Mutational analysis of a minibinder against a RelA/SpoT domain

The surface covered by the binder combines an exposed β-strand edge, an adjoining hydrophobic patch and a helix bearing charged side chains. It belongs to a RelA/SpoT domain-containing protein from Lactobacillaceae.

Target sequence: MDFNFETLPQQMHDIAGIRIIVRFEDDIVAMERRLEKQPDIKVLQRKDYVTRPKSNGYRSLHLILAVPVYLAAGVKAVTVEMQIRTIAMNFWASLEHELSYKKNVQHQAELRQELVEKAQLVHQLDQDMNDIKNQIRSEESDSMS

Starting binder, 80 residues: MDDEKLEFEIEITVRPSDDEGVKRFQFYFDEDDEPNEKNPEKHPRFILAALKLLAAYKSGGRKDPDELFEEFEEAFKRYQ

In silico complex, binder last:
């Protein structure tokens, strides 16, 4: 059965979603792997904004999942969007969202470009923190062996 | 070798109607919540339950958010 996002994308109008906030960038893929092992859930689409951010700098992993709902008339596949992101990605995304609602702001284009540049800084911080974590864990493992 | 223990927060967001604000439910999992000998499926089972509750909410109409929160909390306790 073909699950068609286009038939119902707007009726829910994103009435429900789930977000998983992890600590390290490597944890995004680790969480995805745990979810993909679940037998009832099918990943319909994977949008990798971690590697290829949106034009505004937004980074996150989006999974569009088909989740079965059992009704008297039969099984219906319902889409649920899951977002997996780091604490730092969430920091940037929530602040950018709040700032985008402001009106009467001069220099909007310049400020948007600064937000994009800050998203790049956030991404670099994520990579650095992930590298530090891997180094620390590697040294702990060696000292215990 | 992938020996990582995951620590994460799950945020579940619902909008009861276009006129109401967004409601968020937050659940935190630390290293003590990792699967163990007695409950090898802790995190995946809660996430699966949450996905099924969300899917039912989206498909069957918009339940009272307080009742939905109680269902999420009960699922969370089951997989602690």
């Amino acid at each position: 059965m073909d699950f068609n996002f286009e038939t119902l994308p707007q009726q829910m109008h994103d009435i429900a979603g789930i977000r998983i906030i992890v600590r390290f960038e490597d944890d995004i893929v680790a969480m995805e792997r745990r979810l993909e092992k679940q037998p009832d859930i099918k990943v319909l689409q994977r949008k990798d904004y971690v590697t290829r951010p949106k034009s505004n700098g937004y980074r996150s992993l989006h999974l569009i999942l088909a989740v079965p709902v059992y009704l008297a008339a039969g099984v219906k596949a319902v889409t649920v969007e899951m977002q997996i992101r780091t604490i730092a990605m969430n920091f940037w995304a929530s602040l950018e969202h709040e700032l985008s609602y402001k009106k009467n702001v001069q220099h909007q284009a310049e400020l948007r470009q600064e937000l994009v540049e800050k998203a790049q800084l956030v991404h670099q911080l994520d990579q650095d923190m992930n590298d530090i974590k891997n180094q620390i864990r590697s040294e702990e493992s060696d000292s215990m062996s | 070798m992938d020996d990582e223990k995951l620590e994460f927060e799950i945020e579940i967001t619902v909008r009861p109607s276009d006129d109401e604000g967004v409601k968020r439910f937050q659940f935190y999992f630390d290293e003590d919540d990792e699967p163990n000998e007695k409950n090898p499926e802790k995190h995946p089972r809660f996430i699966l339950a949450a996905l099924k509750l969300l899917a039912a909410y989206k498909s069957g109409g918009r339940k009272d958010p307080d009742e939905l929160f109680e269902e999420f909390e009960e699922a969370f306790k089951r997989y602690q």

The binder's first strand pairs with the target strand running from Ile15 to Ile21, while its first helix lies across target Leu65, Val67, Val78, Val80 and Met82. All structures and outcomes here are computed from predicted interfaces, and none is measured. Each variant is made from the running best and compared with it. Mutations always refer to the binder.

1. The first variant combines p.Lys58His and p.Arg62Asn. Helical Lys58 hydrogen-bonds to the backbone of target Thr79, while loop residue Arg62 has no stable contact. The pair is expected to reduce affinity and is dropped. His58 rests against target Met12 and Val78 without the hydrogen bond, suggesting that lysine's reach matters.

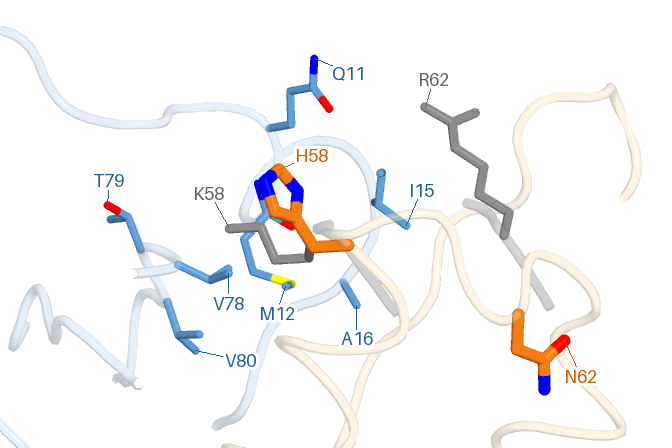
Mutations p.Lys58His and p.Arg62Asn near target Met12, Val78 and Thr79, with old side chains gray, new ones orange and target residues blue. In every panel, a dashed line is a polar contact in that particular model; the description keeps to bonds found in a majority of the models.

2. In p.Lys5Asn, p.Val14Ile and p.Leu51Pro, the first two sites only graze the target, whereas Leu51 packs against target Leu65, Val80 and Met82. Affinity is expected to fall sharply, so the starting design stays. Pro51 touches target Ile18, Leu65 and Met82 but not Val80. Proline lacks the amide hydrogen that a helix needs, making it the likeliest cause.

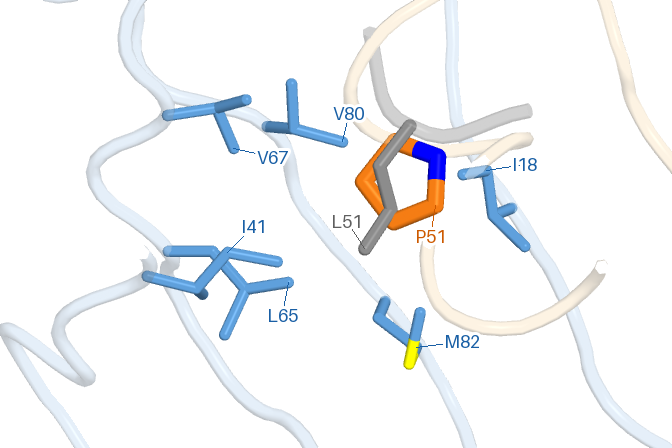
Mutation p.Leu51Pro among target Ile18, Leu65, Val80 and Met82.

3. Mutations p.Ile10Leu, p.Ile47Met and p.Ala55Glu alter three nonpolar contacts: Ile10 with target Ile18, Ile47 with target Leu35, and Ala55 with target Val67 and Val78. The variant is expected to reduce affinity greatly and is discarded. No reliable binding arrangement emerges, so its contacts are unknown. Burying glutamate between valines is a plausible cost.

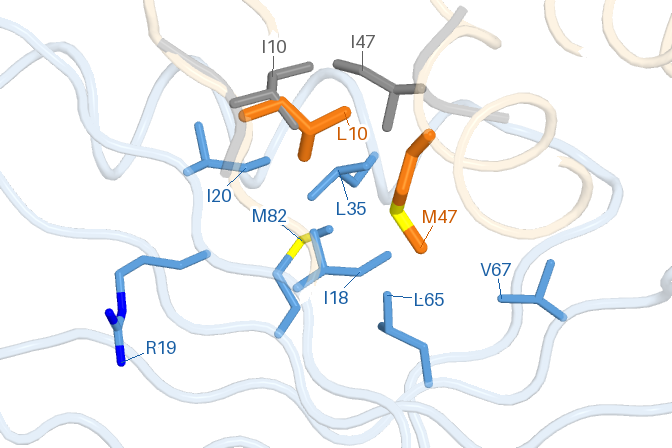
Mutations p.Ile47Met and p.Ile10Leu near target Ile18, Ile20 and Leu35.

4. Next, p.Val22Pro changes a loop residue without lasting target contact, and p.Leu48Asn a helical residue lying against target Ile41. Together they are expected to enhance affinity, giving a new running best. Asn48 hydrogen-bonds to target Gln38 and Asp40. An amide probably suits this polar rim better than leucine does, although Pro22 could contribute indirectly.

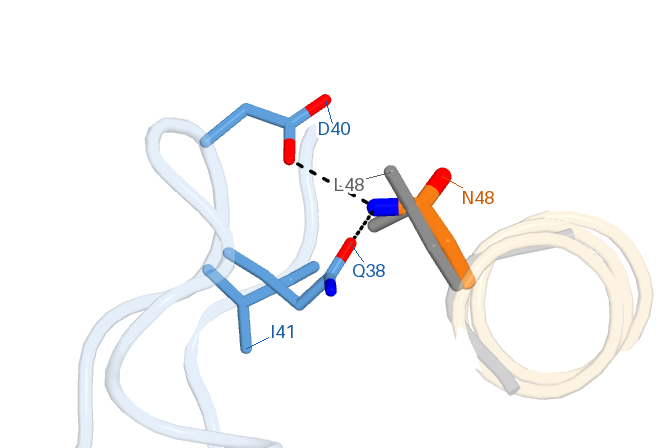
Mutation p.Leu48Asn beside target Gln38, Asp40 and Ile41.

5. Strand residue Phe8 sits against target Ile20, Val22 and Met31, and Ser59 brushes target Val69 and Val78. With p.Phe8Met and p.Ser59Ala, expected affinity is essentially unchanged, and neither is kept. Met8 retains target Ile20 and Met31, while Ala59 remains peripheral. A flexible hydrophobic chain apparently can replace the ring.

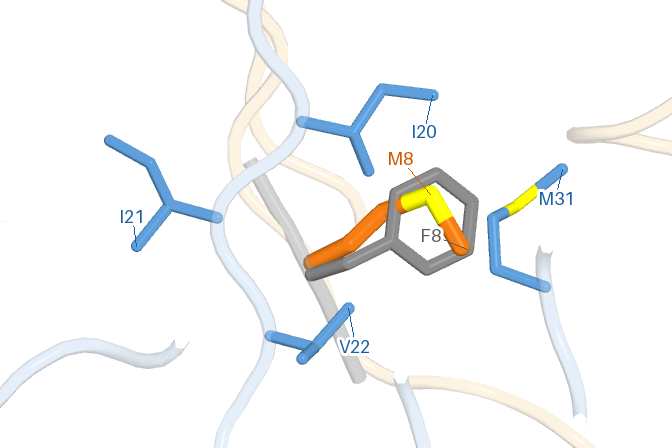
Mutation p.Phe8Met beside target Ile20, Val22 and Met31.

6. Mutations p.Lys5Phe and p.Leu6Ile fall in the N-terminal loop, where Lys5 skims target Arg23 and Leu6 lies on target Asp27, Ala30, Met31 and Arg34. No appreciable change in affinity is expected, and the running best stands. Ile6 preserves all four partners and Phe5 only grazes target Arg34, which may explain the tolerance.

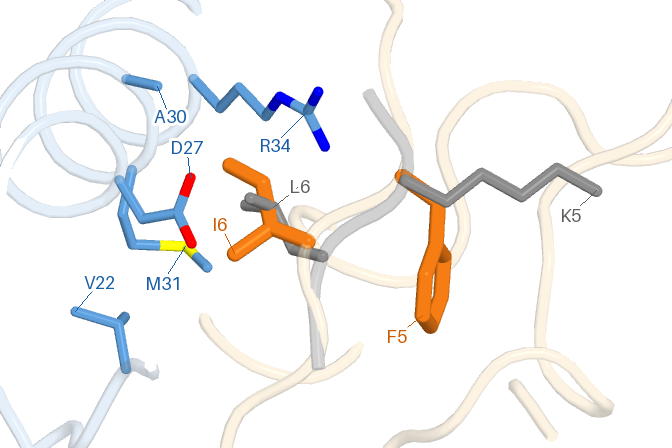
Mutations p.Leu6Ile and p.Lys5Phe near target Asp27, Ala30, Met31 and Arg34.

7. The pair p.Asp3Leu and p.Ala56Leu replaces a loop residue with no regular partner and a helical one just touching target Val69. It is expected to leave affinity about the same and is not retained. Leu3 finds no partner and Leu56 only skims target Val69 and Leu71, so the added hydrophobic surface seems largely unused.

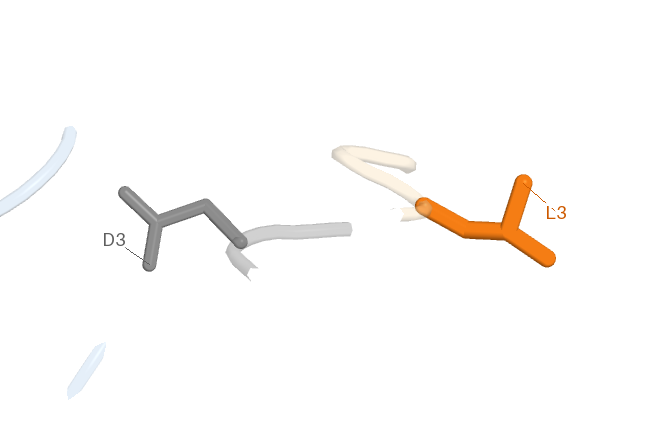
Mutation p.Asp3Leu, with the old binder superimposed on the new pose and no target residue near enough to draw.

8. Before p.Glu9Ile and p.His43Ala, Glu9 pairs through its backbone with target Ile21, and His43 hydrogen-bonds to target Arg34. The substitutions are expected to enhance affinity, and both are carried forward. Ile9 keeps the pairing, Ala43 nearly loses contact, and binder Ile47 now meets target Ile20 and Leu35. Isoleucine's preference for strands may steady the paired edge, or alanine may let the helix settle.

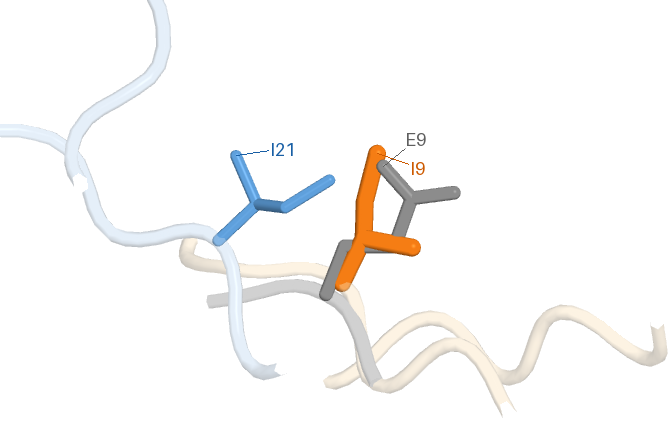
Mutation p.Glu9Ile opposite target Ile21.

9. This variant carries p.Leu51Phe and p.Lys58Glu. Leu51 contacts target Ile41, Leu65, Val67, Val80 and Met82, while Lys58 engages target Asp14 by a salt bridge, the Thr79 backbone and nearby nonpolar residues. Reduced affinity is expected, and both are rejected. Phe51 reaches target Ile18 but keeps only Val67 and Val80 of the former partners, and Glu58 disengages. Poor ring fit and charge reversal could each contribute.

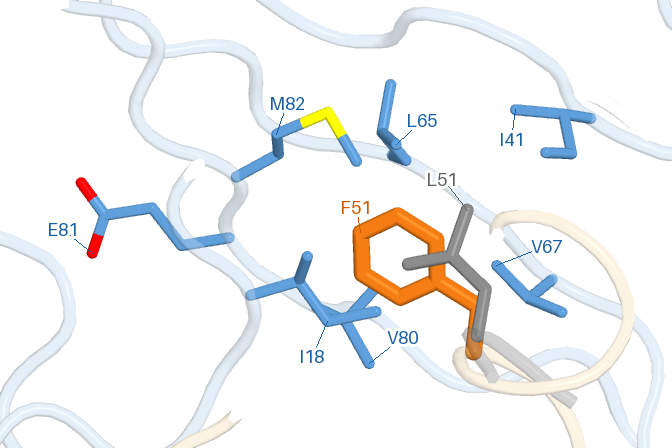
Mutation p.Leu51Phe among target Ile18, Leu65, Val67, Val80 and Met82.

10. Of the residues changed by p.Ser17Ala, p.Pro44Gln and p.Gly61Leu, only helical Pro44 has steady contacts, with target Arg34 and Gln38. The trio is expected to enhance affinity and becomes the running best. Gln44 stays against target Arg34 and gains a backbone hydrogen bond with Gln38, Leu61 covers target Val69 and Leu71, and Ala17 makes no contact. The new bond and the extended hydrophobic cover are both plausible sources.

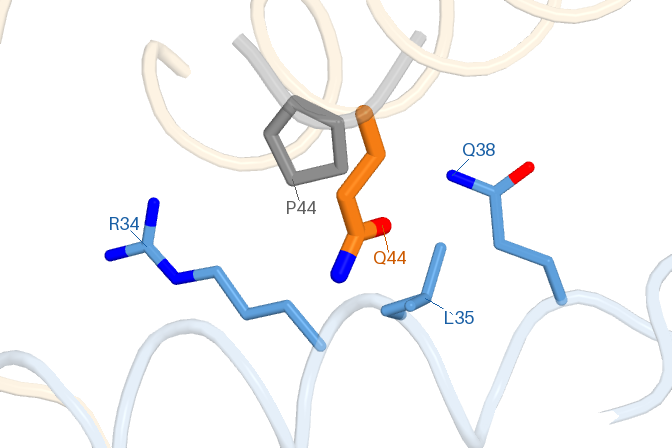
Mutation p.Pro44Gln beside target Arg34, Leu35 and Gln38.

11. Mutations p.Leu6Ile, p.Glu7Asp and p.Val14Ala affect Leu6, on target Asp27 and Arg34; Glu7, packed against and salt-bridged to target Arg23; and Val14, grazing target Ile15. They are expected to reduce affinity markedly and are set aside. All these contacts persist, although binder Asn48 loses its bond to target Asp40. The contacts do not account for so large an effect.

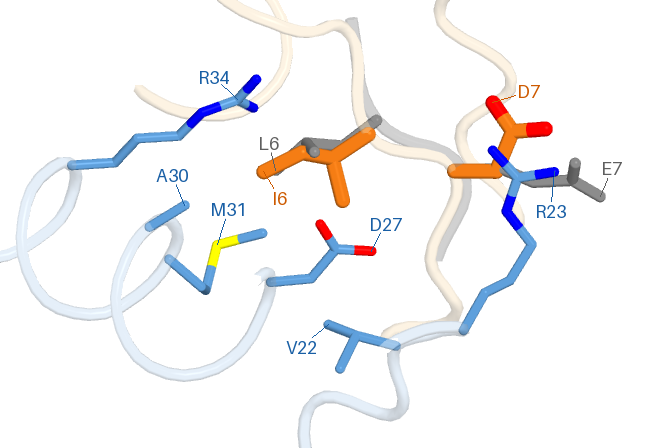
Mutations p.Leu6Ile and p.Glu7Asp near target Arg23, Asp27 and Arg34.

12. Here p.Val14Ala, at the strand position bordering target Ile15, accompanies p.Pro65Ala in the second helix, which lacks stable target contact. Affinity is expected to decline, leaving the running best in place. Ala14 meets target Met12, binder Arg15 shifts its backbone pairing from target Ile15 to His13, and binder Ile10 and Ile12 leave target Ile18. Losing a β-branched residue may loosen the strand.

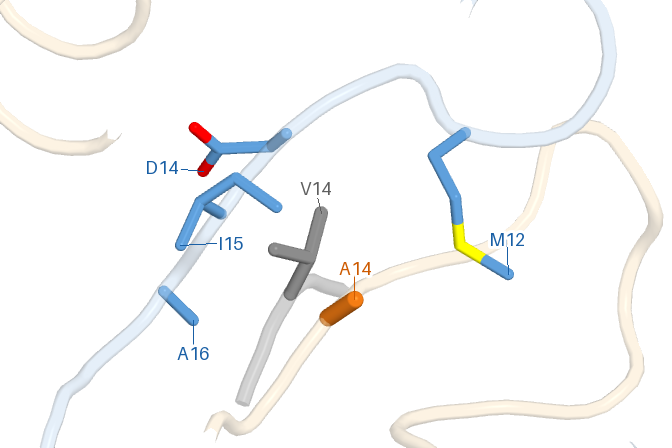
Mutation p.Val14Ala near target Met12, Ile15 and Ala16.

13. In p.Asp2Trp and p.Phe8Trp, tryptophan replaces Asp2, marginally touching target Arg33, and Phe8, seated on target Ile20, Val22 and Met31. The expected result is a large reduction in affinity, so neither is adopted. Trp8 loses target Ile20, Trp2 moves to target Ile136, and binder Glu4 and Leu6 release target Arg34. The indole may be too bulky at position 8, or Trp2 may displace the N-terminus.

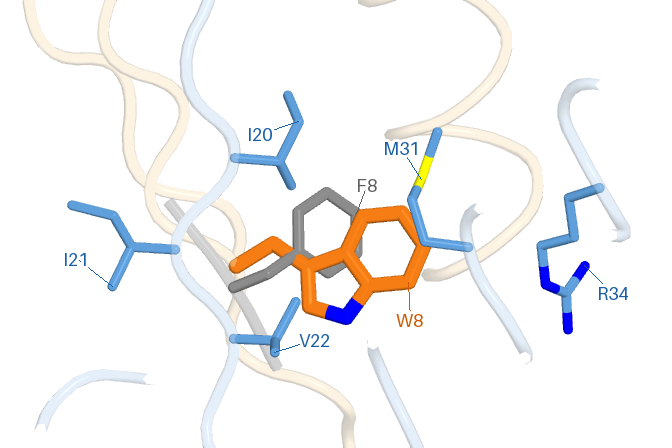
Mutation p.Phe8Trp near target Ile20, Val22 and Met31.

14. Mutations p.Leu6Met and p.Ala55Gln alter Leu6, against target Asp27 and Arg34, and Ala55, against target Val67 and Val78. This combination is expected to reduce affinity and is not kept. Met6 adds target Met31, while Gln55 exchanges target Val67 for Val69. Together with variant 3, this suggests that position 55 accommodates long polar side chains poorly.

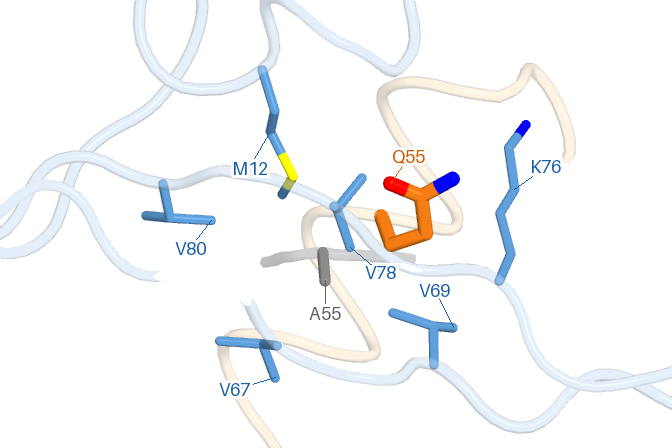
Mutation p.Ala55Gln among target Val67, Val69 and Val78.

15. The mutations p.Glu11Asp and p.Lys52Arg modify two salt bridges: Glu11 with target Arg19, to which it also pairs through the backbone, and Lys52 with target Asp40. Little change in affinity is expected, and the running best remains. Both bridges and the pairing survive, so charge probably matters more than length here. Binder Gln44 and Asn48 each lose a hydrogen bond, suggesting that those bonds are not indispensable.

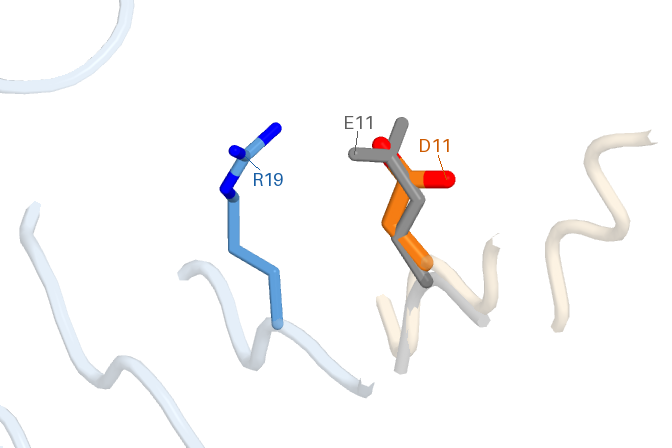
Mutation p.Glu11Asp opposite target Arg19.

16. Mutation p.Glu7Asp shortens the partner of target Arg23, and p.Arg15Ala truncates a residue that pairs with and rests on target Ile15. The variant is expected to reduce affinity and is rejected. Ala15 keeps both interactions, while Asp7 keeps its salt bridge without the packing. Shortening position 7 may be costly, but that packing survives in variant 11, so the cause is uncertain.

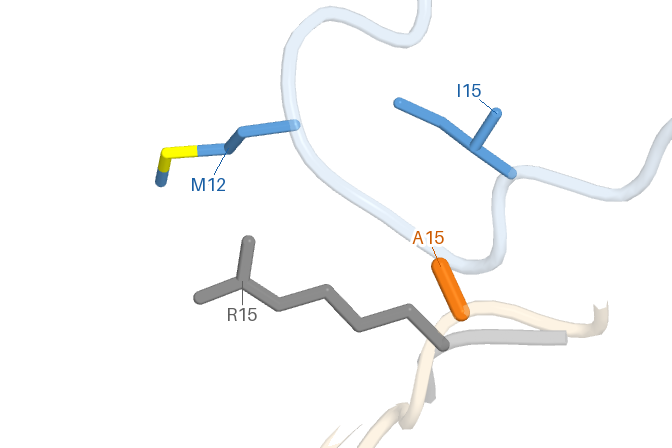
Mutation p.Arg15Ala near target Met12 and Ile15.

The best design overall is variant 10, which is expected to have far higher affinity than the start. Its confidently predicted interface incorporates p.Glu9Ile, p.Ser17Ala, p.Val22Pro, p.His43Ala, p.Pro44Gln, p.Leu48Asn and p.Gly61Leu.

Final binder: MDDEKLEFIIEITVRPADDEGPKRFQFYFDEDDEPNEKNPEKAQRFINAALKLLAAYKSGLRKDPDELFEEFEEAFKRYQ

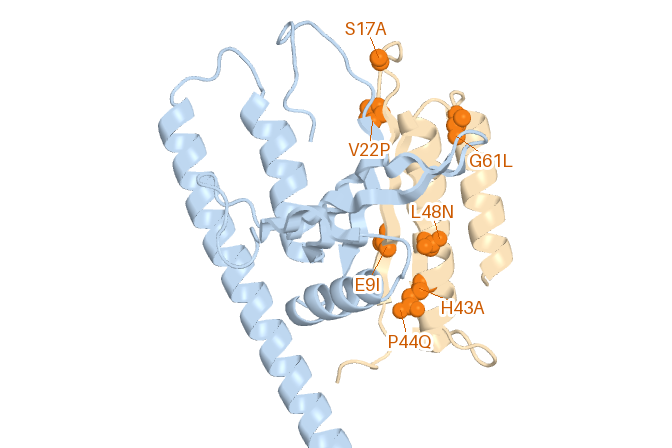
The final complex, with the target pale blue, the binder pale orange and side chains that differ from the start as orange spheres.

No mutation is tested alone, so individual preferences remain inferences. The predictions favor a binder strand paired with the target's edge through positions 9, 11, 13 and 15, with β-branched residues at 9 and 14. Along it they favor phenylalanine or methionine at 8, isoleucines at 10 and 12 over target Ile18, glutamate at 7 for target Arg23, and either acid at 11 for target Arg19.

In the binder helix, the predictions favor leucine at 51 and alanine at 55 on the hydrophobic patch, with Leu61 in the following loop extending the cover. The polar rim suits amides at 44 and 48 and a positive charge at 52, while lysine at 58 reaches the target Thr79 backbone. Changes to avoid, judging by the variants containing them, are proline or phenylalanine at 51, long polar residues at 55, tryptophan at 2 and 8, shorter side chains at 7 and 14, and histidine or glutamate at 58.